The binder, an antibody Fv, covers a patch of a bacterial helix-turn-helix domain protein that spans two helical stretches, the loop between them and neighbouring strands. The loop is rich in charged side chains, while the helices and strands mix charged groups with hydrophobic ones. All structures and effects on binding described here are computed, and none has been measured.

Target sequence: MKAARLETSPRLQRVLDYLSDGREHSTLDIVVGASVCAVNSCIAELRANGYHITCRREGDVWLYRLVARAEAA

Starting binder: VH: EVQLVESGGGLVKPGGSLRLSCAASGFTFSRVAMHWVRQAPGKGLEWVSSINYIFLRTYYADSVKGRFTISRDNSGNSLFLQMNSLRVEDTAVYYCARDADAGDEDLGGVGMLNWGQGTLVTVSS VL: QSVLTQTPSASGTPGQRVTISCSGSRSFFGTHSIYWFQQFPGAAPQLLIYRNTNRLSGVPARFSGSKSDTSASLAISGLRSEDEAHYYCAAYDRFSKGDVFGGGTKVTVL

Predicted complex (target, then binder):
């Protein structure tokens, strides 16, 4: 699956803006806070646009966190 | 060793302005979100403002929006709080605090990991 | 009013177990991780517990955190005189993008 370009994707921009606090957010937090449905797809596409987003599990909840934009190689 | 040292507190009249500074050392400042938290004499802790490290987005408590401005100088390892239109209820000890390094495998995303010793701001006529 | 409510004081004698509670609404509390801070008189707060139950390195094992859908607790087993301090629970409010603190609990060692 090809990742959408960040600069032309309002949904990716909303997710990135929502994660810009650098704190942990659940899948549901991102659905509500960024108004998106396919969180896993958005995260994968943001990673393809060069953003480092970590994920960890706490009980039954997945928590995402924006770390940094990956450095260009 | 992580150190955060606040300065710039003092006595100021209502309506006045004051600029707080926080000098940081012992960690990579540019990879860490920073915060101001205040504590009125004899009262609890109140979050004031935060600035992230990626896009330098800023956030404010409703009680200070439009009056306070947080900023950072990553080359000088410094955090600032410009306080305008000060009110008596802004009287407090102001602490700067840091989050864990965003890349830390264990503590990444943990907030308010280290605090400075605070600087007292007194707003009185 | 604070989103997080703590009783203002607790006391015990050396060796006893003291439990500090922090409560809030189910809608906020069930989705947010709780932090605990210790503040000695005249000093800045220090982080004790993060992610509900995790002790920061160097924090004695007699401190323990727990959480349910509407409350969190900090327990101090084997209370010591050096534990006399104020204790604050806190959480990150994803809507305001700021940290919320409980009102604090003063622990007195008798």
């Amino acid at each position: 699956m090809k990742a959408a370009r960040l600069e032309t994707s309002p949904r990716l921009q909303r997710v990135l803006d929502y994660l810009s606090d650098g704190r942990e957010h659940s899948t549901l937090d991102i659905v509500v806070g960024a108004s998106v449905c396919a969180v896993n797809s958005c995260i994968a596409e943001l990673r393809a646009n060069g953003y480092h987003i970590t994920c960890r599990r706490e009980g039954d909840v997945w928590l995402y966190r924006l770390v940094a934009r990956a450095e260009a190689a | 060793e992580v150190q955060l040292v606040e300065s710039g507190g003092g006595l100021v009249k209502p309506g006045g302005s004051l600029r707080l500074s926080c000098a940081a050392s012992g960690f990579t400042f540019s990879r860490v979100a920073m915060h101001w938290v205040r504590q009125a004499p004899g009262k609890g802790l109140e979050w004031v403002s935060s600035i992230n490290y990626i896009f330098l987005r800023t956030y404010y408590a409703d009680s200070v929006k439009g009056r306070f401005t947080i900023s950072r100088d990553n080359s000088g390892n410094s955090l600032f709080l410009q306080m305008n239109s000060l009110r008596v209820e802004d009287t407090a000890v102001y602490y700067c605090a840091r989050d864990a390094d965003a890349g830390d495998e264990d503590l990444g995303g943990v907030g308010m990991l280290n605090w400075g010793q605070g600087t007292l701001v007194t707003v009185s006529s | 009013q604070s989103v997080l409510t703590q009783t203002p004081s607790a006391s015990g004698t050396p060796g006893q177990r003291v439990t500090i509670s922090c409560s809030g609404s189910r809608s906020f509390f069930g989705t947010h991780s709780i932090y605990w801070f210790q503040q000695f008189p005249g000093a800045a707060p220090q982080l004790l517990i993060y992610r509900n139950t995790n002790r920061l390195s160097g924090v004695p094992a007699r401190f323990s955190g727990s959480k349910s859908d509407t409350s969190a607790s900090l327990a101090i087993s084997g209370l010591r005189s050096e534990d006399e301090a104020h204790y604050y629970c806190a959480a990150y409010d994803r809507f305001s993008k700021g940290d919320v603190f409980g009102g604090g609990t003063k622990v007195t060692v008798l």

Numbering runs sequentially along each chain and follows no antibody scheme. Residues marked heavy or light belong to the binder, and unmarked ones to the target. Each variant is compared with the parent sequence, the best design up to that point.

Do heavy Y53R and heavy D99E together leave predicted binding increased, decreased or unchanged?

Result: Decreased. In CDR-H2, heavy Arg53 keeps the tyrosine's hydrogen bonds to the backbone of Leu66 and Val67, but brings a positive charge close to Arg65. In CDR-H3, heavy Asp99 forms a salt bridge with Arg23, which the longer glutamate loses. Either change could outweigh a new hydrogen bond from light Ser33 to Glu58. The starting design remains the parent sequence.

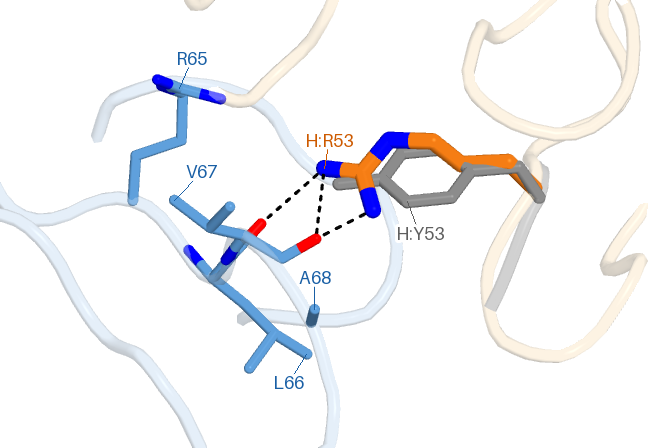
Heavy Y53R beside Arg65, Leu66 and Val67, with the old side chain gray, the new one orange and target residues blue. These views use one predicted model apiece and draw its polar contacts as dashes; the text counts only contacts that most of the models share.

Are light S33R and light Y92R bad news for predicted binding?

Result: No, the news is neutral. Light Arg33 in CDR-L1 reaches Leu63, where serine had no lasting contact. In CDR-L3, light Arg92 trades the tyrosine's hydrogen bond to Asp21 for a salt bridge, but also sits against the positive Arg23. Attraction and repulsion may cancel, and neither replacement is kept.

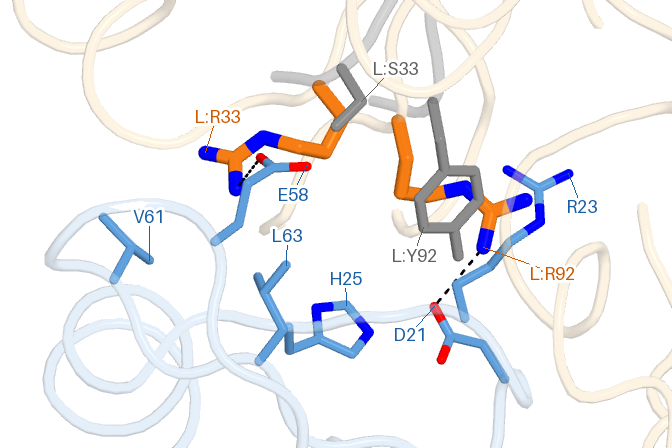
Light Y92R and S33R with Asp21, Arg23 and Leu63.

With heavy N52Y and heavy F55L, is the variant expected to gain or lose affinity?

Result: It gains predicted affinity. In CDR-H2, heavy Tyr52 gives up the asparagine's hydrogen bond to the Ser20 backbone and rests against Asp21. Heavy Leu55 keeps the phenylalanine's contacts with Leu16 and Ser20 and adds Asp17, while light Phe95 now meets Val32. A closer fit along the helix may explain the gain, though the two replacements cannot be separated. Both enter the parent sequence.

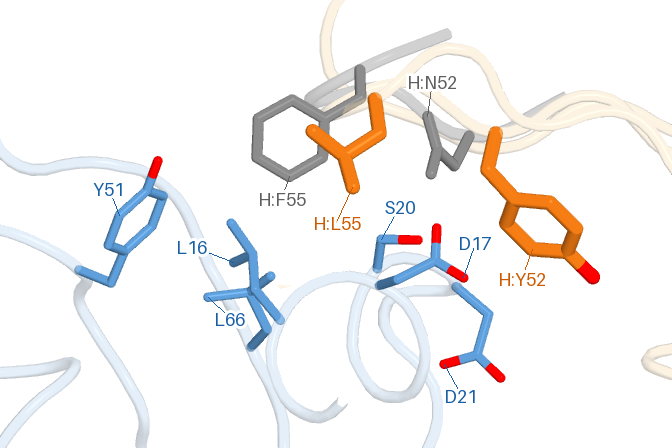
Heavy F55L and N52Y with Leu16, Asp17, Ser20 and Asp21.

How would you classify the effect of heavy Y53F and heavy L55N on modelled binding?

Result: Essentially unchanged. Without its hydroxyl, heavy Phe53 loses the hydrogen bond to the Val67 backbone. Heavy Asn55 lets go of Leu16 and Asp17 but hydrogen-bonds to Ser20, which heavy Tyr52 now also touches. The new contacts may offset the old, and the parent sequence stands.

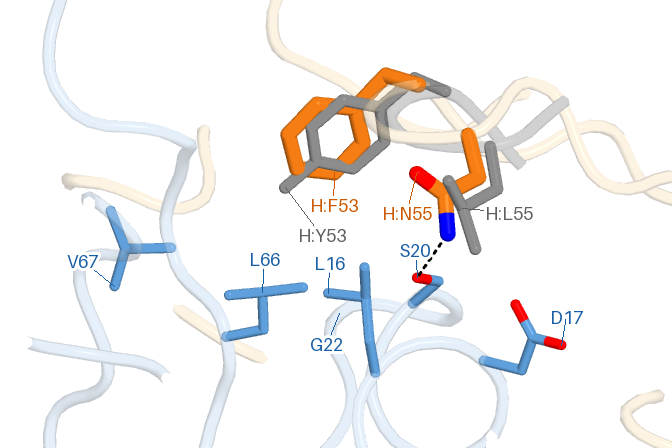
Heavy L55N and Y53F with Leu16, Asp17, Ser20 and Val67.

Do heavy G111F and light F95L spell trouble for predicted binding?

Result: Yes, it suffers badly. Heavy Phe111 in CDR-H3 presses against Arg23, which glycine only grazed. Light Phe95 lies across Tyr18, Val32 and Gly33, whereas the smaller leucine hardly reaches this patch, and light Arg94 stops packing against Asp29. Crowding at Arg23 and lost hydrophobic cover are both plausible causes. The pair is discarded.

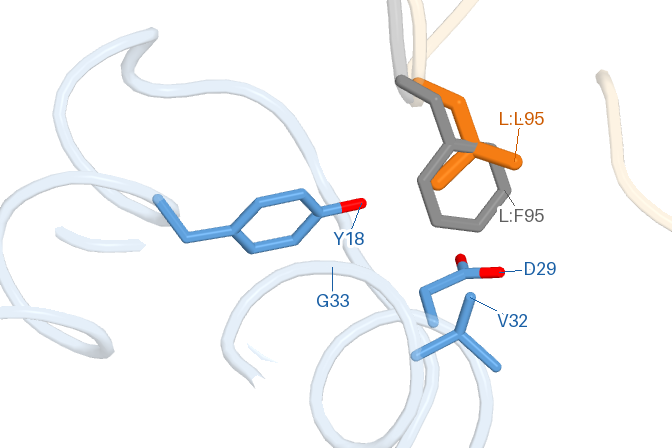
Light F95L with Tyr18, Asp29, Val32 and Gly33.

Does predicted affinity rise or fall with heavy A102N and heavy G111Q?

Result: It falls steeply. Heavy Asn102 in CDR-H3 preserves the alanine's backbone hydrogen bond to Arg65 and its contact with Val67, and adds Gly22. Heavy Gln111 hydrogen-bonds to Arg23, but the salt bridge from heavy Asp99 to that arginine disappears, and light Arg94 no longer lies against His25 and Asp29. The glutamine may be displacing a better partner for Arg23. Neither replacement is kept.

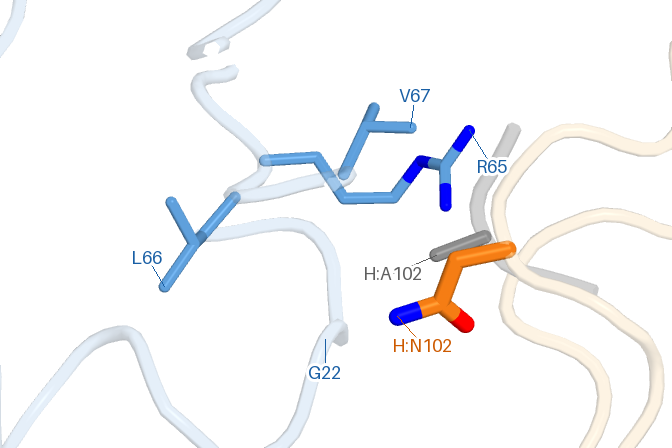
Heavy A102N with Gly22, Arg65 and Val67.

Is computed binding increased, decreased or unchanged by heavy Y53F with heavy G108T?

Result: Decreased. Heavy Phe53 touches Val67 without the tyrosine's hydrogen bond. In CDR-H3, the backbone of heavy Gly108 hydrogen-bonds to Arg65; with threonine there, this bond is lost, as is the one from heavy Ala102. Since Y53F was part of a neutral pair earlier, suspicion falls on the branched threonine, which may be unable to adopt glycine's backbone shape. The parent sequence stays.

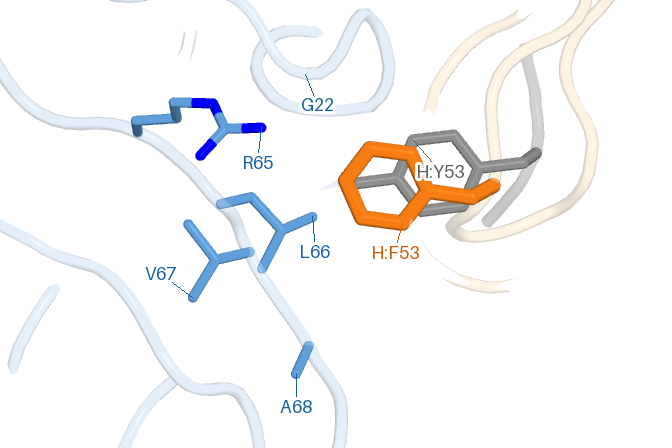
Heavy Y53F with Arg65, Leu66 and Val67.

Are heavy I54L and light R94Y bad news for modelled binding?

Result: No, they make little difference. Heavy Leu54 in CDR-H2 covers Leu66 and Ala68 as isoleucine does, and also reaches Tyr51. Light Tyr94 in CDR-L3 lies against His25 and Asp29 like the arginine, but without its salt bridge to Asp29. That bridge may be dispensable, or the leucine may compensate. The variant is not carried forward.

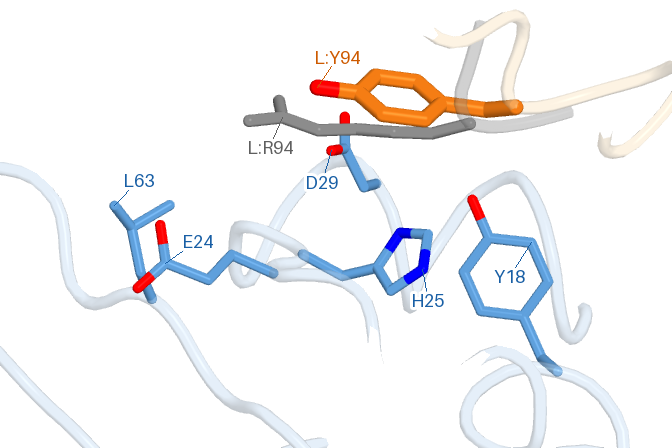
Light R94Y with His25 and Asp29.

Is affinity predicted to be gained or lost with heavy L55V and light N52H?

Result: Neither; predicted affinity is conserved. The shorter heavy Val55 loses Asp17 but still meets Leu16 and Ser20, which appears to be enough. Light His52 in CDR-L2, like the asparagine, only brushes Glu58. The parent sequence is retained.

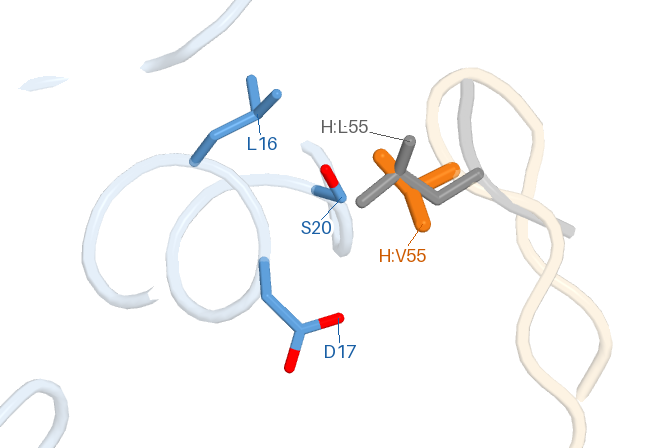
Heavy L55V with Leu16, Asp17 and Ser20.

Which way does predicted binding go with heavy Y53F and heavy G109T: up, down or nowhere?

Result: Down. Heavy Phe53 again lacks the hydrogen bond to Val67. Heavy Gly109 in CDR-H3 skims Gly22, Arg23 and Arg65, whereas threonine lies against Glu24, and the salt bridge between Glu24 and light Arg51 is lost. The added side chain may be getting in the way of that charge pair. Both replacements are dropped.

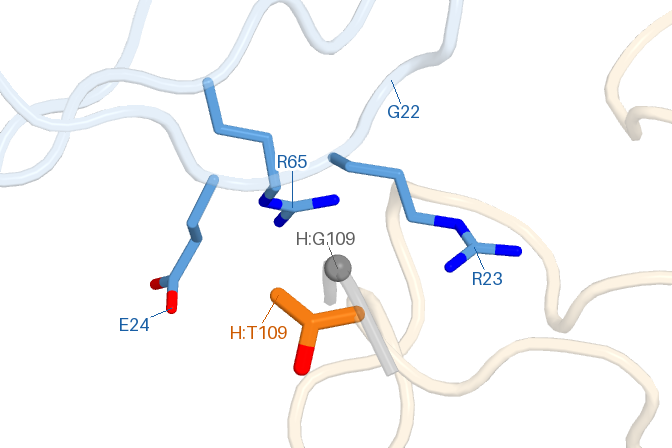
Heavy G109T with Gly22, Arg23, Glu24 and Arg65.

Should we expect heavy L55G and heavy G111N to hurt binding?

Result: Yes, predicted binding drops sharply. Glycine at heavy position 55 gives up the leucine's hold on Leu16, Asp17 and Ser20. Heavy Asn111 moves against Arg23, and light Phe95 loses Val32. Aromatic and polar replacements of heavy Gly111 have now all accompanied large losses, which suggests there is little room there, although each came with another change. The parent sequence stands.

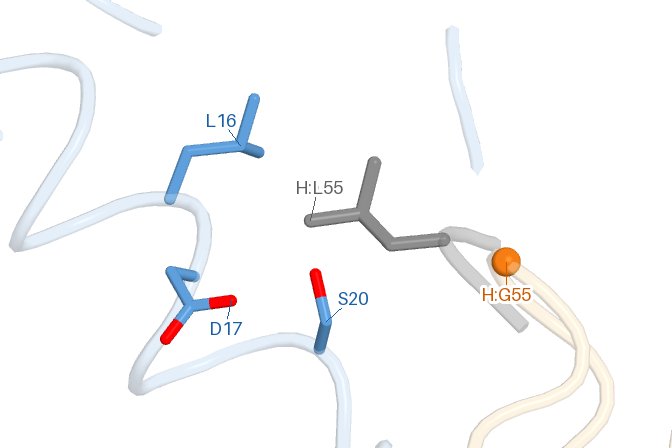
Heavy L55G with Leu16, Asp17 and Ser20.

Does the variant with heavy D99E and light K97M gain or lose computed affinity?

Result: It loses a great deal. This time heavy Glu99 keeps the salt bridge to Arg23 and adds one to Arg65. In CDR-L3, light Met97 still touches Asp21, but lacks the lysine's salt bridge to it and its hydrogen bond to the Tyr18 backbone. Light Phe95 also loses Val32. The missing lysine charge is a likely cause, though heavy D99E has now appeared in two losing variants. Neither replacement is kept.

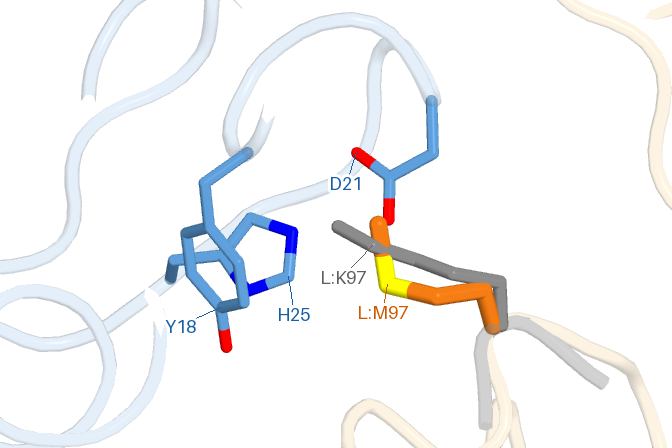
Light K97M with Tyr18, Asp21 and His25.

How would you classify the predicted effect on binding of heavy Y53F with heavy A102P?

Result: Increased. Heavy Phe53 loses the hydrogen bond to Val67 as before. Heavy Pro102 retains the alanine's backbone hydrogen bond to Arg65 and its contact with Val67, and its ring also fits against Gly22 and Arg65. Proline may steady CDR-H3 in a suitable shape as well. It is the likelier contributor, since no earlier variant with Y53F improved, but it is never tried alone. Both replacements join the parent sequence.

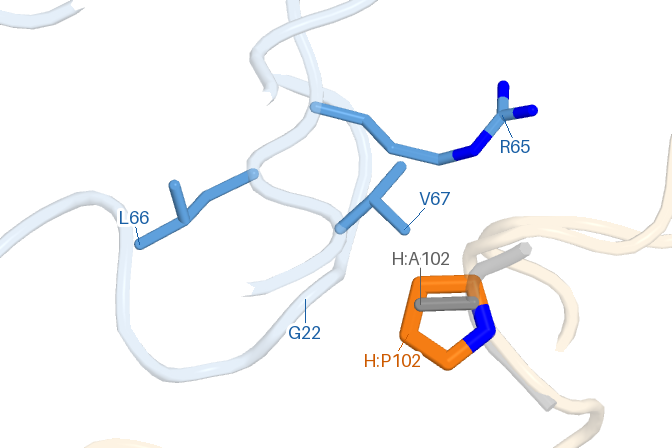
Heavy A102P with Gly22, Arg65 and Val67.

Are light G98R and light D99E bad news for predicted binding?

Result: No, good news: it rises. In CDR-L3, light Arg98 makes no lasting contact with the target, just like the glycine, and light Glu99 keeps the aspartate's salt bridge to Arg23. The only new contact is between light Phe95 and Asp29, so the contacts do little to explain the gain. Both replacements are carried forward.

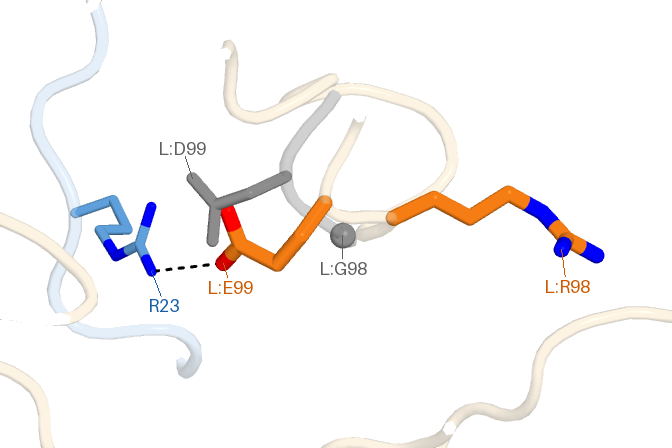
Light D99E and G98R with Arg23.

With heavy R31H and heavy V110I, is affinity expected to be gained or lost?

Result: Neither; predicted affinity holds. Heavy Arg31 in CDR-H1 only skirts Val67 and Ala68, and histidine loses even that. Heavy position 110 in CDR-H3 stays clear of the target with either side chain. Both sites seem peripheral, and the parent sequence is unchanged.

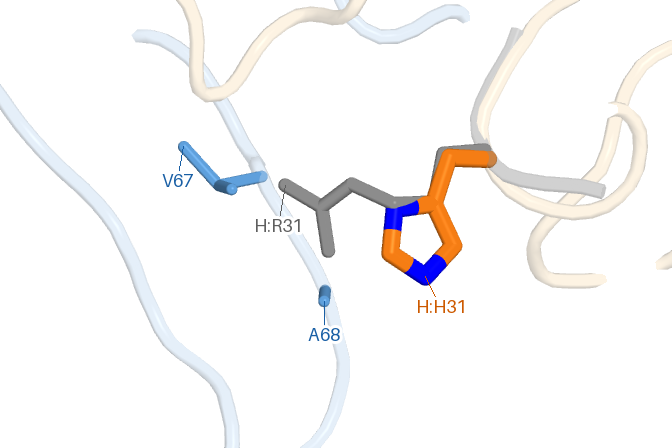
Heavy R31H with Val67 and Ala68.

Do heavy I54T and heavy R57P leave modelled binding increased, decreased or unchanged?

Result: Greatly decreased. Heavy Thr54 makes a backbone hydrogen bond to Arg69 but abandons the isoleucine's packing against Ser20, Leu66 and Ala68. Heavy Pro57 removes the salt bridge to Asp17, which heavy Leu55 also stops touching. CDR-H2 thus loses both a hydrophobic and a charged anchor, and proline may distort the loop too. The pair is discarded.

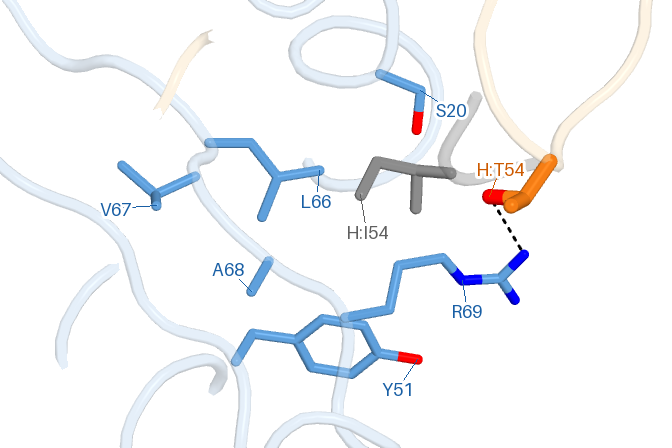
Heavy I54T with Ser20, Leu66, Ala68 and Arg69.

Do heavy V110I and light F29L spell trouble for computed binding?

Result: No, it stays about level. Heavy Ile110 just brushes Arg23, and neither phenylalanine nor leucine at light position 29 in CDR-L1 engages the target. Conservative changes at the margin seem to matter little, and neither is kept.

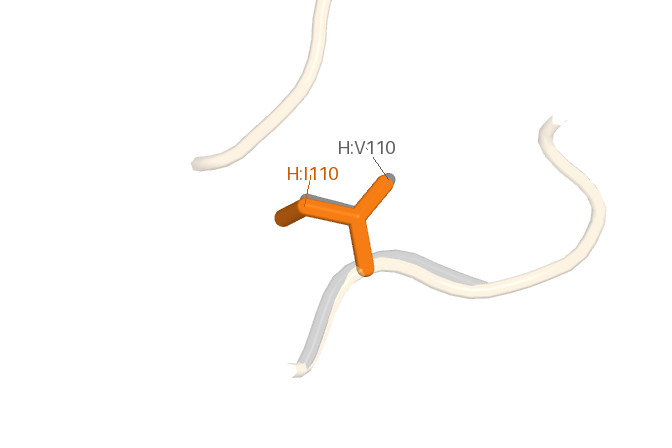
Heavy V110I, with no target residue near enough to be drawn.

The best design overall carries heavy N52Y, Y53F, F55L and A102P with light G98R and D99E. It is predicted to bind far better than the starting design, and its interface is modelled with confidence.

Final binder: VH: EVQLVESGGGLVKPGGSLRLSCAASGFTFSRVAMHWVRQAPGKGLEWVSSIYFILLRTYYADSVKGRFTISRDNSGNSLFLQMNSLRVEDTAVYYCARDADPGDEDLGGVGMLNWGQGTLVTVSS VL: QSVLTQTPSASGTPGQRVTISCSGSRSFFGTHSIYWFQQFPGAAPQLLIYRNTNRLSGVPARFSGSKSDTSASLAISGLRSEDEAHYYCAAYDRFSKREVFGGGTKVTVL

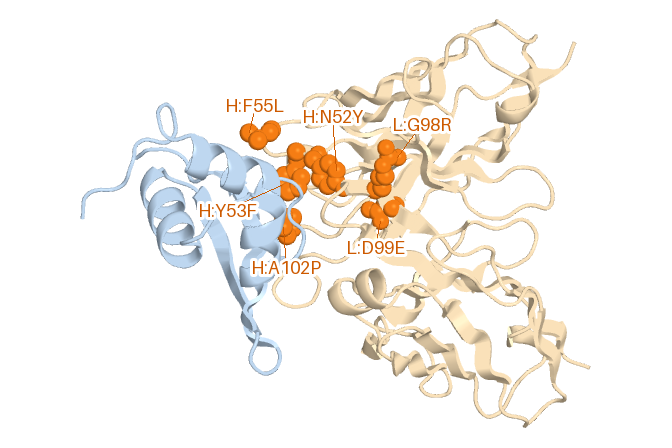
The whole final complex, with the target pale blue, the binder pale orange and side chains that differ from the start as orange spheres.

What does this target want from a binder?

Every variant changes two residues, so preferences at single positions are inferences. Around the target's loop, the predictions favor complementary charges: heavy Asp99 and light Glu99 for Arg23, light Lys97 for Asp21, and light Arg51 for Glu24. Heavy Tyr52 and light Tyr92 add aromatic contacts at Asp21, and heavy Arg57 pairs with Asp17 on the helix. Light Arg94 pairs with Asp29, though tyrosine seems tolerable there.

On either side of the loop, they favor well-fitted hydrophobic groups: isoleucine or leucine at heavy 54 against Leu66 and Ala68, light Phe95 over Tyr18, Val32 and Gly33, and heavy Pro102 against Gly22 and Val67, with its backbone bonded to Arg65. Heavy 53 does well with an aromatic ring. Heavy 55 suits leucine, with valine or asparagine apparently acceptable.

The predictions argue against adding side chains at heavy Gly108, Gly109 or Gly111, lengthening heavy Asp99, or placing arginine at heavy 53 beside Arg65. They also disfavor removing the charge of light Lys97 or heavy Arg57, and cutting back the hydrophobic cover with threonine at heavy 54, glycine at heavy 55 or leucine at light 95.